# Side-chain swaps in a minibinder against a fibronectin type-III domain

The starting design is a 76-residue minibinder modelled against a fibronectin type-III domain-containing protein from Timema, possibly just one domain of it.

Target sequence: MLGLQVFTSSAGPERVQLIKPMLTVLGPEAVTVRWKSPPCAEQFLVCWGSWKDRGNHTCTSVTNTSHTATGLQPDTKYTFIVTALGSNGERSDPFVFAALMPRGETIVD

Starting design: QKEVEQAVEAYVDFLLEGRLSPEQAARIFKQFSKRQRREFVRLFRRIAKEEGIKAEIKVRYKGDDVDADIKVERPQ

Predicted structure:
């Protein structure tokens, strides 16, 4: 009995999984997000946007299990959405999380 | 500033905006921790009320298993 055949069915992949570190903040305007691939995932759709403007997400497809988002605003909360795609194009349920970008340095009297 | 709580709110928002189906939401709900499930229900009911969205969630527990029946009725 080969249990691995279950993952070649027409069903989409499971959601991506958390890893540590899920986020690596590169500066107030850039962050690298990481995840663990579920079985049978071939690529990932990564979308992000500010928390208050959730309808305006930027999206990209990647084959690796990480992505660096740039051009973010300091001191701003962002929503990240990662969806795994199988070889047949079926989608996982989304994994959604938030990240608060650090403040830029401010000079105070 | 628990990222866990803020992630749950994003799922609620997507569901009530019609960007996440009730079936997807129910599957995701089952995968939540107990804390996340409580927060989901709290936020779902509060935000639906604040936005004037007719929405209902019924949670059933069977030992260690949980099921959710979710209904969202959006205006025309």
């Amino acid at each position: 009995m080969l249990g691995l055949q279950v993952f070649t069915s027409s069903a989409g992949p499971e959601r991506v999984q958390l890893i540590k570190p899920m986020l690596t903040v590169l500066g107030p305007e850039a962050v690298t997000v990481r995840w663990k691939s579920p079985p049978c995932a071939e690529q990932f759709l990564v979308c992000w946007g500010s928390w208050k403007d959730r309808g305006n997400h930027t999206c990209t497809s990647v084959t690796n299990t990480s992505h660096t988002a740039t051009g973010l605003q300091p001191d701003t909360k962002y929503t990240f959405i990662v969806t795994a795609l199988g070889s047949n194009g079926e989608r996982s349920d989304p994994f959604v999380f938030a990240a608060l970008m650090p403040r830029g340095e401010t000079i105070v009297d | 500033q628990k990222e866990v709580e803020q992630a749950v709110e994003a799922y609620v928002d997507f569901l009530l905006e019609g960007r996440l189906s009730p079936e997807q939401a129910a599957r995701i709900f089952k995968q939540f921790s107990k804390r996340q499930r409580r927060e989901f229900v709290r936020l779902f009911r509060r935000i639906a009320k604040e936005e004037g969205i007719k929405a209902e969630i019924k949670v059933r527990y069977k030992g260690d298993d949980v099921d959710a029946d979710i209904k969202v009725e959006r205006p025309q």

All structures and binding effects described here are computed, not measured.

The binder lays its N-terminal loop and two helices across the target's strands and adjoining loops. In the loop, Gln6 hydrogen-bonds to target Lys77 and Ala7 rests on target Phe97. Along helix 1, Glu9 and Ala10 meet target Trp51, Tyr11 lies on target Phe95 and Val96, and Phe14 on target His57 and Ile81, while Asp13 and Glu17 form salt bridges with target Arg54. Helix 2 faces target Arg15 and Asp93. Each candidate is built on the current lead, the best design so far, and judged against it.

Candidate 1. As far as predicted binding goes, Y11L is strongly detrimental. Binder Tyr11 hydrogen-bonds to target Arg15 and to the backbone of Pro94 and Val96. Leucine has neither the hydroxyl nor the ring, which probably explains why the variant cannot be placed reliably on the target.

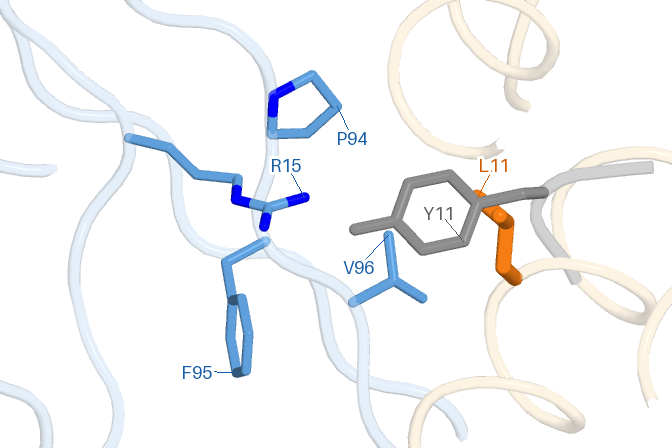
Y11L beside target Arg15, Pro94, Phe95 and Val96, with the old side chain gray, the new one orange and target residues blue. Dashes in these pictures mark polar contacts in a single prediction; the description keeps to bonds found in a majority of the models.

Candidate 2. The Y11K substitution sharply reduces predicted affinity. Again no dependable pose emerges. Lysine can donate hydrogen bonds, but a flexible cation near target Arg15 seems a poor stand-in for a hydroxyl held on a rigid ring.

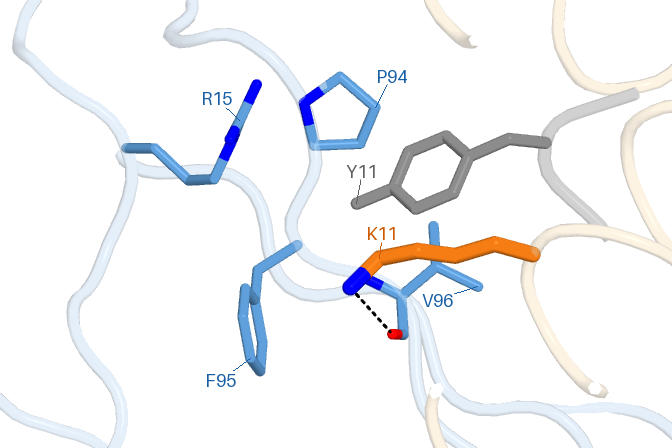
Y11K with target Arg15, Pro94, Phe95 and Val96.

Candidate 3. For Q31E, the prediction is essentially no change in affinity. On helix 2, the hydrogen bond from Gln31 to target Arg15 becomes a salt bridge, while binder Arg19 loses its bond to the backbone of target Arg54. The two may cancel, or the ion pair may simply add little. The starting design remains the current lead.

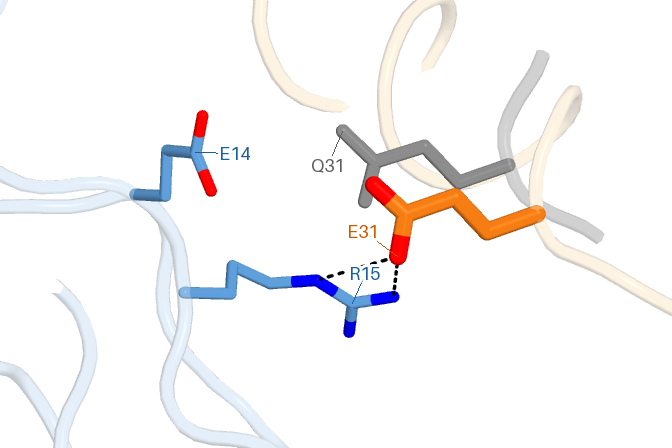
Q31E with target Glu14 and Arg15.

Candidate 4. If Q24N were made, binding would be expected to suffer. Gln24, on helix 2, leans against target Asp93, and with asparagine the binder's placement becomes uncertain. The amide is retained on a chain one methylene shorter, so reach may matter, as may asparagine's lower helix propensity.

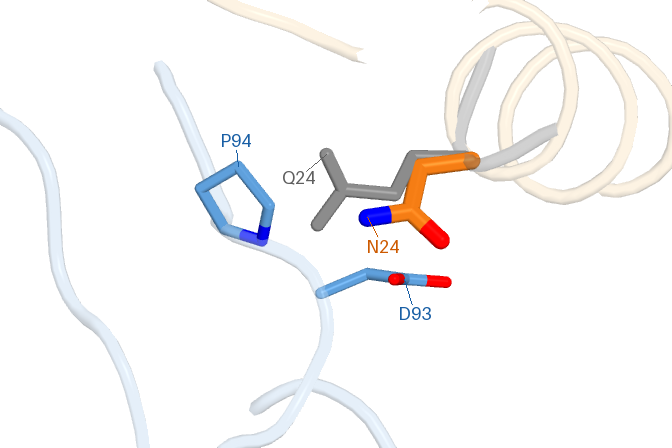
Q24N, overlaid on the earlier design's pose, with target Asp93 and Pro94.

Candidate 5. Modelled with the target, the F14R variant looks a much weaker binder. Binder Phe14 covers target His57 and Ile81, and the arginine variant finds no convincing fit. Pressing a charge onto this largely nonpolar patch, with target Arg54 nearby, is likely to be costly.

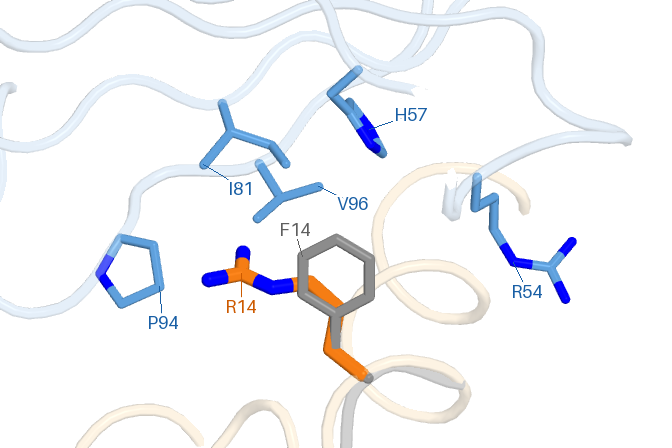
F14R, overlaid on the earlier design's pose, with target Arg54, His57, Ile81 and Val96.

Candidate 6. Here the swap is A10N, and predicted binding is enhanced. Ala10, on helix 1, touches only target Trp51. Asparagine keeps that contact, extends to target Val96 and hydrogen-bonds to target Thr79, apparently using space and a polar partner that a methyl group cannot reach. A10N is carried into the current lead.

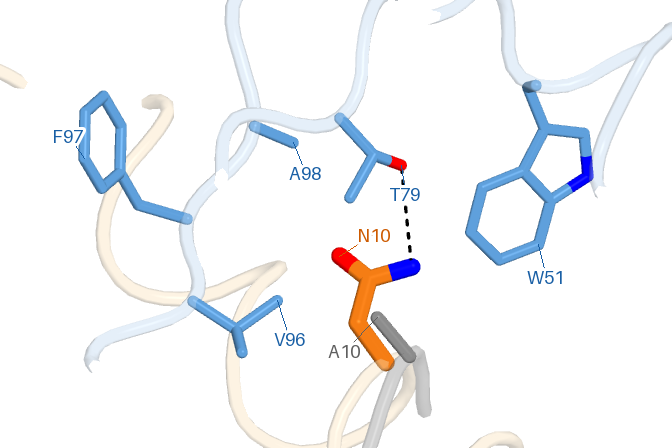
A10N with target Trp51, Thr79 and Val96.

Candidate 7. For binding the target, E5D is predicted to be very harmful. Glu5, in the binder's N-terminal loop, has no persistent partner on the target, yet shortening it leaves the complex poorly defined. The contacts do not explain this.

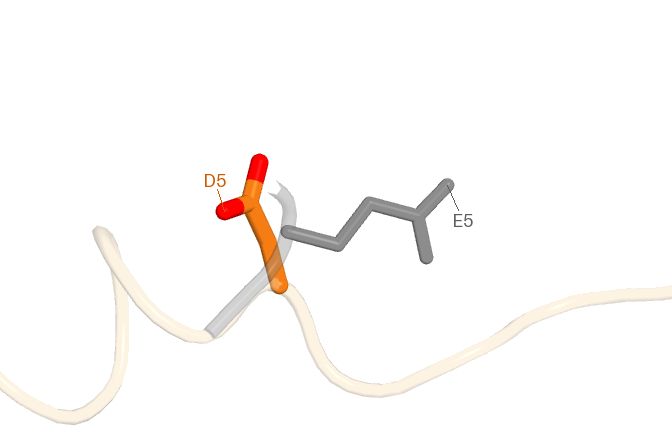
E5D, overlaid on the earlier design's pose, with no target residue near enough to draw.

Candidate 8. The A7D substitution raises computed affinity. Binder Ala7 merely rests on target Phe97. Aspartate also touches target Ala98 and hydrogen-bonds to Trp51, and its main chain pairs with that of Val96. The binder shifts, bringing its Gln1 and Glu3 against target Met22 and its Lys2 into a backbone hydrogen bond with target Leu23. In exchange, binder Asn10 leaves target Trp51, and binder Tyr11 and Ile28 let go of target Arg15. The gain plausibly comes from anchoring the loop along its length. The current lead is now A7D/A10N.

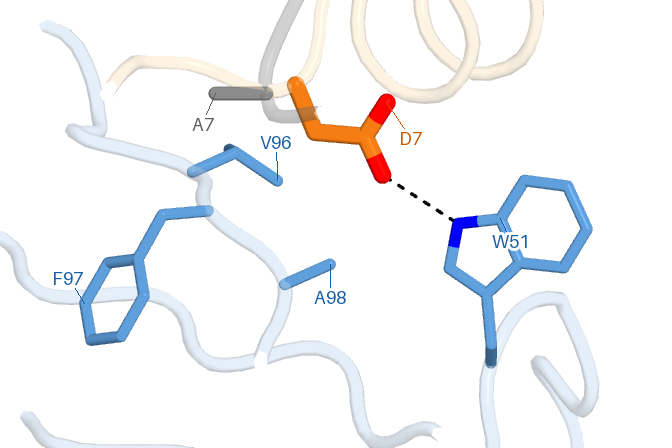
A7D with target Trp51, Val96, Phe97 and Ala98.

Candidate 9. For N10P, the predicted outcome is a gain of affinity. In the shifted pose, binder Asn10 hydrogen-bonds to target Arg54 and Thr79 and touches Val96. Proline gives up both bonds and nestles against Trp51 as well as Val96. Elsewhere, binder Gln31 gains a hydrogen bond to target Gln17, binder Tyr11 comes off target Phe95, and binder Glu17 loses its salt bridge to target Arg54. Proline is often comfortable in a helix's first turn, and here it may stiffen the junction with the loop while supplying nonpolar surface. The current lead becomes A7D/A10P, counted from the starting sequence.

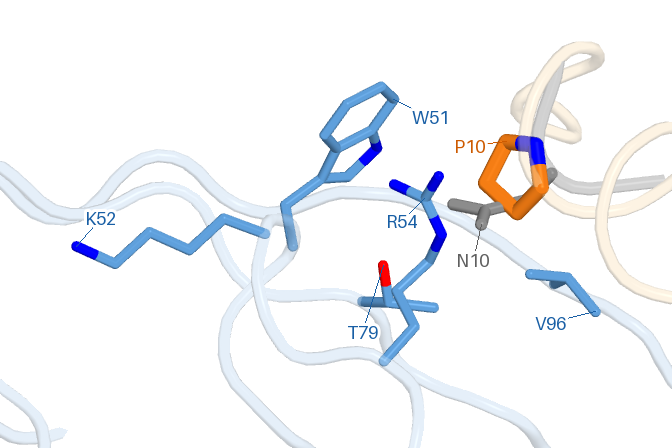
N10P with target Trp51, Arg54, Thr79 and Val96.

Candidate 10. If E5D were made on this new background, binding would be expected to fall steeply. Binder Glu5 only grazes target Phe95, Val96 and Phe97, whereas aspartate forms a salt bridge with target Lys20, and binder Gln1 picks up target Thr24. However, the hydrogen bonds from binder Asp7 to target Trp51 and from binder Gln31 to target Gln17 disappear. Since aspartate fares badly on both backgrounds, it may favor a less suitable loop conformation.

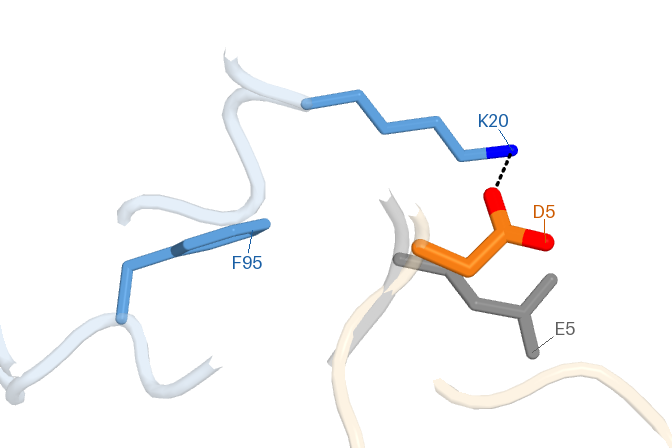
E5D with target Lys20 and Phe95.

Candidate 11. The K2Y variant, modelled in the complex, appears to bind more weakly. Binder Lys2 holds target Leu23 through the backbone, and tyrosine keeps that bond while adding packing on the same residue. Binder Asp7 and Gln31 again lose their bonds to target Trp51 and Gln17, which may outweigh the local gain.

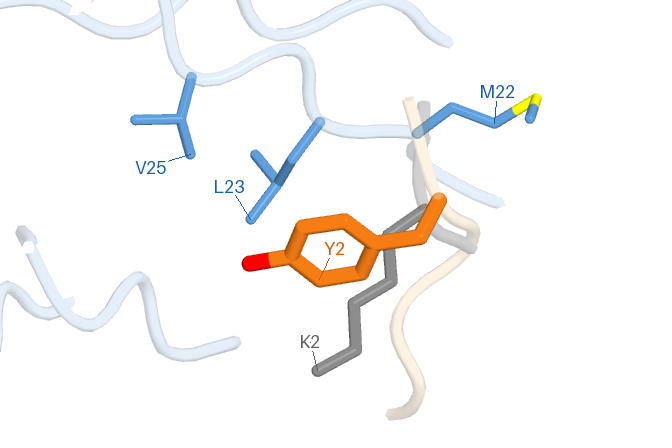
K2Y with target Met22, Leu23 and Val25.

Candidate 12. Here Q6I is examined, and computed binding is greatly diminished. Both side chains lie against target Phe95, so the visible differences are elsewhere. Binder Glu5, Asp13 and Glu17 gain contacts with target Lys20, Trp51 and Arg54, respectively. But binder Val4 leaves target Phe97, and binder Asp7 loses its hydrogen bonds to both target Trp51 and Val96. A β-branched residue may distort this part of the loop.

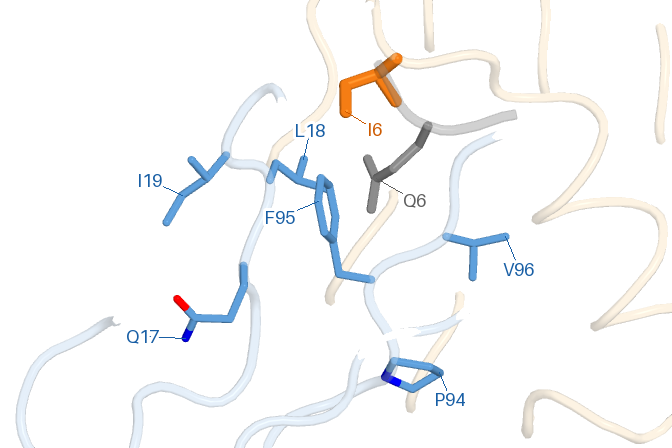
Q6I with target Gln17, Leu18, Ile19 and Phe95.

Candidate 13. In terms of predicted binding, I28W is highly detrimental. Ile28, on helix 2, sits against target Asp93, and the tryptophan variant has no trustworthy placement. The indole is probably too bulky for the space between helix and target.

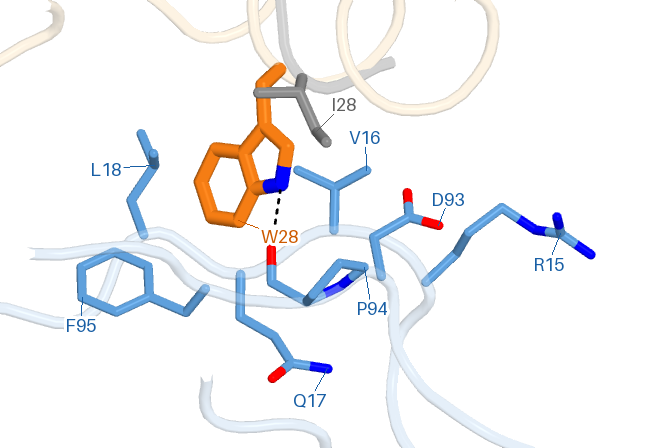
I28W with target Arg15, Gln17, Asp93 and Phe95.

Candidate 14. The R27W substitution drastically lowers modelled affinity. Arg27, also on helix 2, forms a salt bridge with target Asp93 and lies against target Arg15 despite their like charges. Tryptophan would remove the repulsion but also the salt bridge, and the pose becomes unreliable. The ion pair seems to count for more.

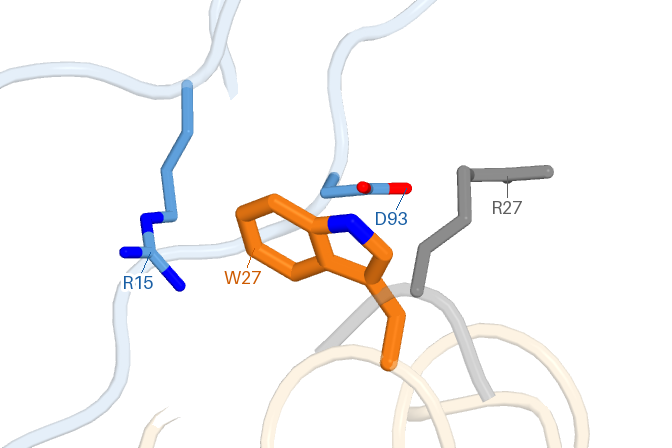
R27W with target Arg15 and Asp93.

Candidate 15. For E3K, the prediction is a large loss of affinity. Glu3, in the binder's loop, lies along target Lys20 and Met22, whereas lysine makes no lasting contact. The bonds from binder Asp7 to target Trp51 and binder Gln31 to target Gln17 go too. Repulsion from Lys20 is a reasonable explanation.

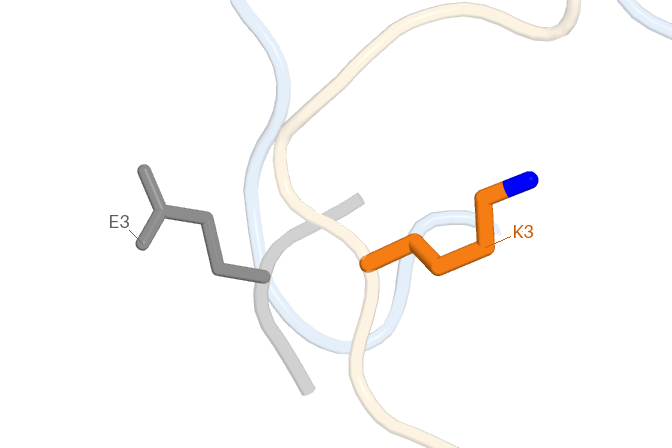
E3K, with the old binder overlaid on the new pose and no target residue near enough to draw.

Candidate 16. If Q1K were made, predicted binding would be severely compromised. The binder's first residue moves from target Met22 to Thr24. Binder Asp7 loses its bond to target Trp51, and binder Phe14 its contact with target Val96. A small rearrangement at the terminus may propagate along the interface, though the contacts hardly account for so large an effect.

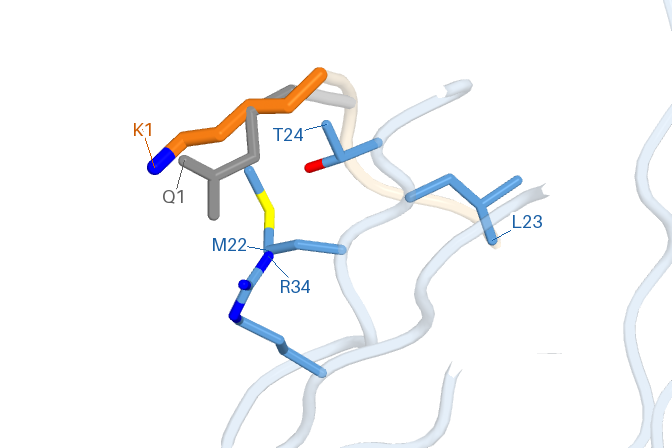
Q1K with target Met22, Leu23, Thr24 and Arg34.

Candidate 17. In the modelled complex, Q6A looks a far weaker binder. Alanine scarcely reaches target Phe95, where Gln6 rests, and the pose shifts. Binder Gln31 gains a hydrogen bond to target Arg15, but binder Lys2 and Val4 lose their backbone bonds to target Leu23 and Pro21, and binder Glu3 leaves target Met22. Together with Q6I, this suggests that glutamine's long side chain, unbranched near the backbone, helps keep the loop in register.

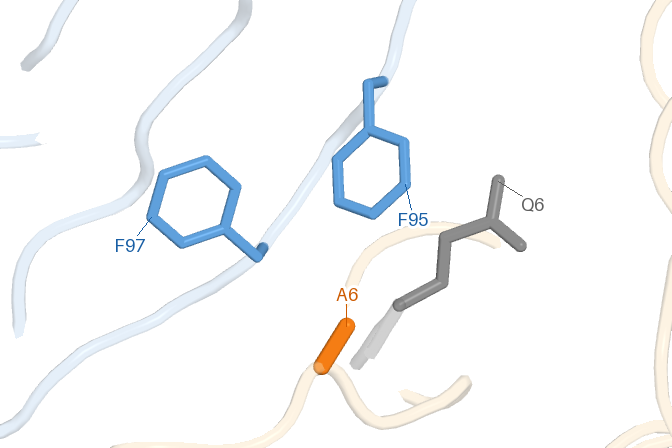
Q6A, with the old binder overlaid on the new pose, beside target Phe95 and Phe97.

Candidate 18. Here the swap is D13N, and expected binding is much reduced. Asp13, on helix 1, forms a salt bridge with target Arg54, while the similarly sized but neutral asparagine finds no stable partner. Binder Asp7 loses its hydrogen bond to target Trp51, and binder Glu9 its packing there. The charge appears to hold this stretch in place.

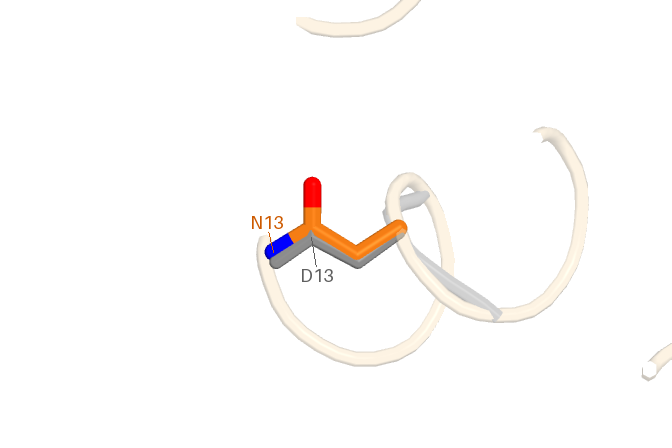
D13N, with the old binder overlaid on the new pose and no target residue near enough to draw.

Candidate 19. As far as binding goes, Y11W is predicted to be very damaging. Binder Tyr11 still rests on target Val96 and hydrogen-bonds to the backbone of Pro94 and Val96, and with tryptophan no credible pose is found. As leucine and lysine also fare badly, the site seems to need tyrosine's particular combination of ring size and hydroxyl position.

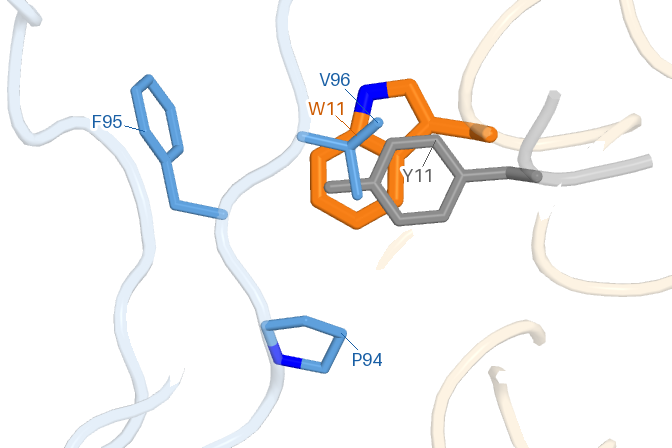
Y11W with target Pro94, Phe95 and Val96.

The best design overall is candidate 9, which differs from the start by A7D/A10P. Its interface is modelled with confidence, and it is predicted to bind far better than the starting design.

Final design: QKEVEQDVEPYVDFLLEGRLSPEQAARIFKQFSKRQRREFVRLFRRIAKEEGIKAEIKVRYKGDDVDADIKVERPQ

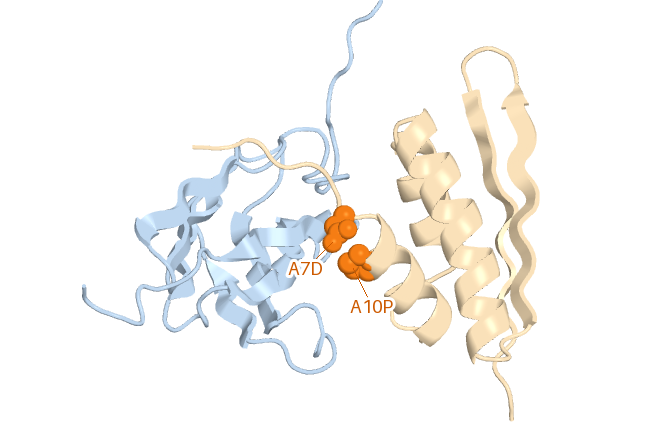
The final complex, with the target pale blue, the binder pale orange and the A7D/A10P side chains as orange spheres.

The predictions favor a binder centred on target Trp51 and the stretch from Pro94 to Ala98. On the binder, that means aspartate at position 7 to hydrogen-bond to the indole, proline at 10 to fit against target Trp51 and Val96, tyrosine at 11 to bond to the target's backbone, and phenylalanine at 14 to cover target His57 and Ile81. Two salt bridges flank this core, from binder Asp13 to target Arg54 and from binder Arg27 to target Asp93, the latter surrounded by binder Gln24 and Ile28.

They also favor an N-terminal loop that pairs its backbone with target Pro21 and Leu23, keeping binder Gln1, Lys2, Glu3, Glu5 and Gln6 over the alternatives tried. The changes to avoid are a positive charge at binder position 1, 3, 11 or 14, tryptophan at 11, 27 or 28, loss of the charge at 13, β-branching at 6, and shorter side chains at 5, 6, 11 or 24. An extra contact in the loop is not expected to help if it comes at the cost of the hydrogen bond between binder Asp7 and target Trp51.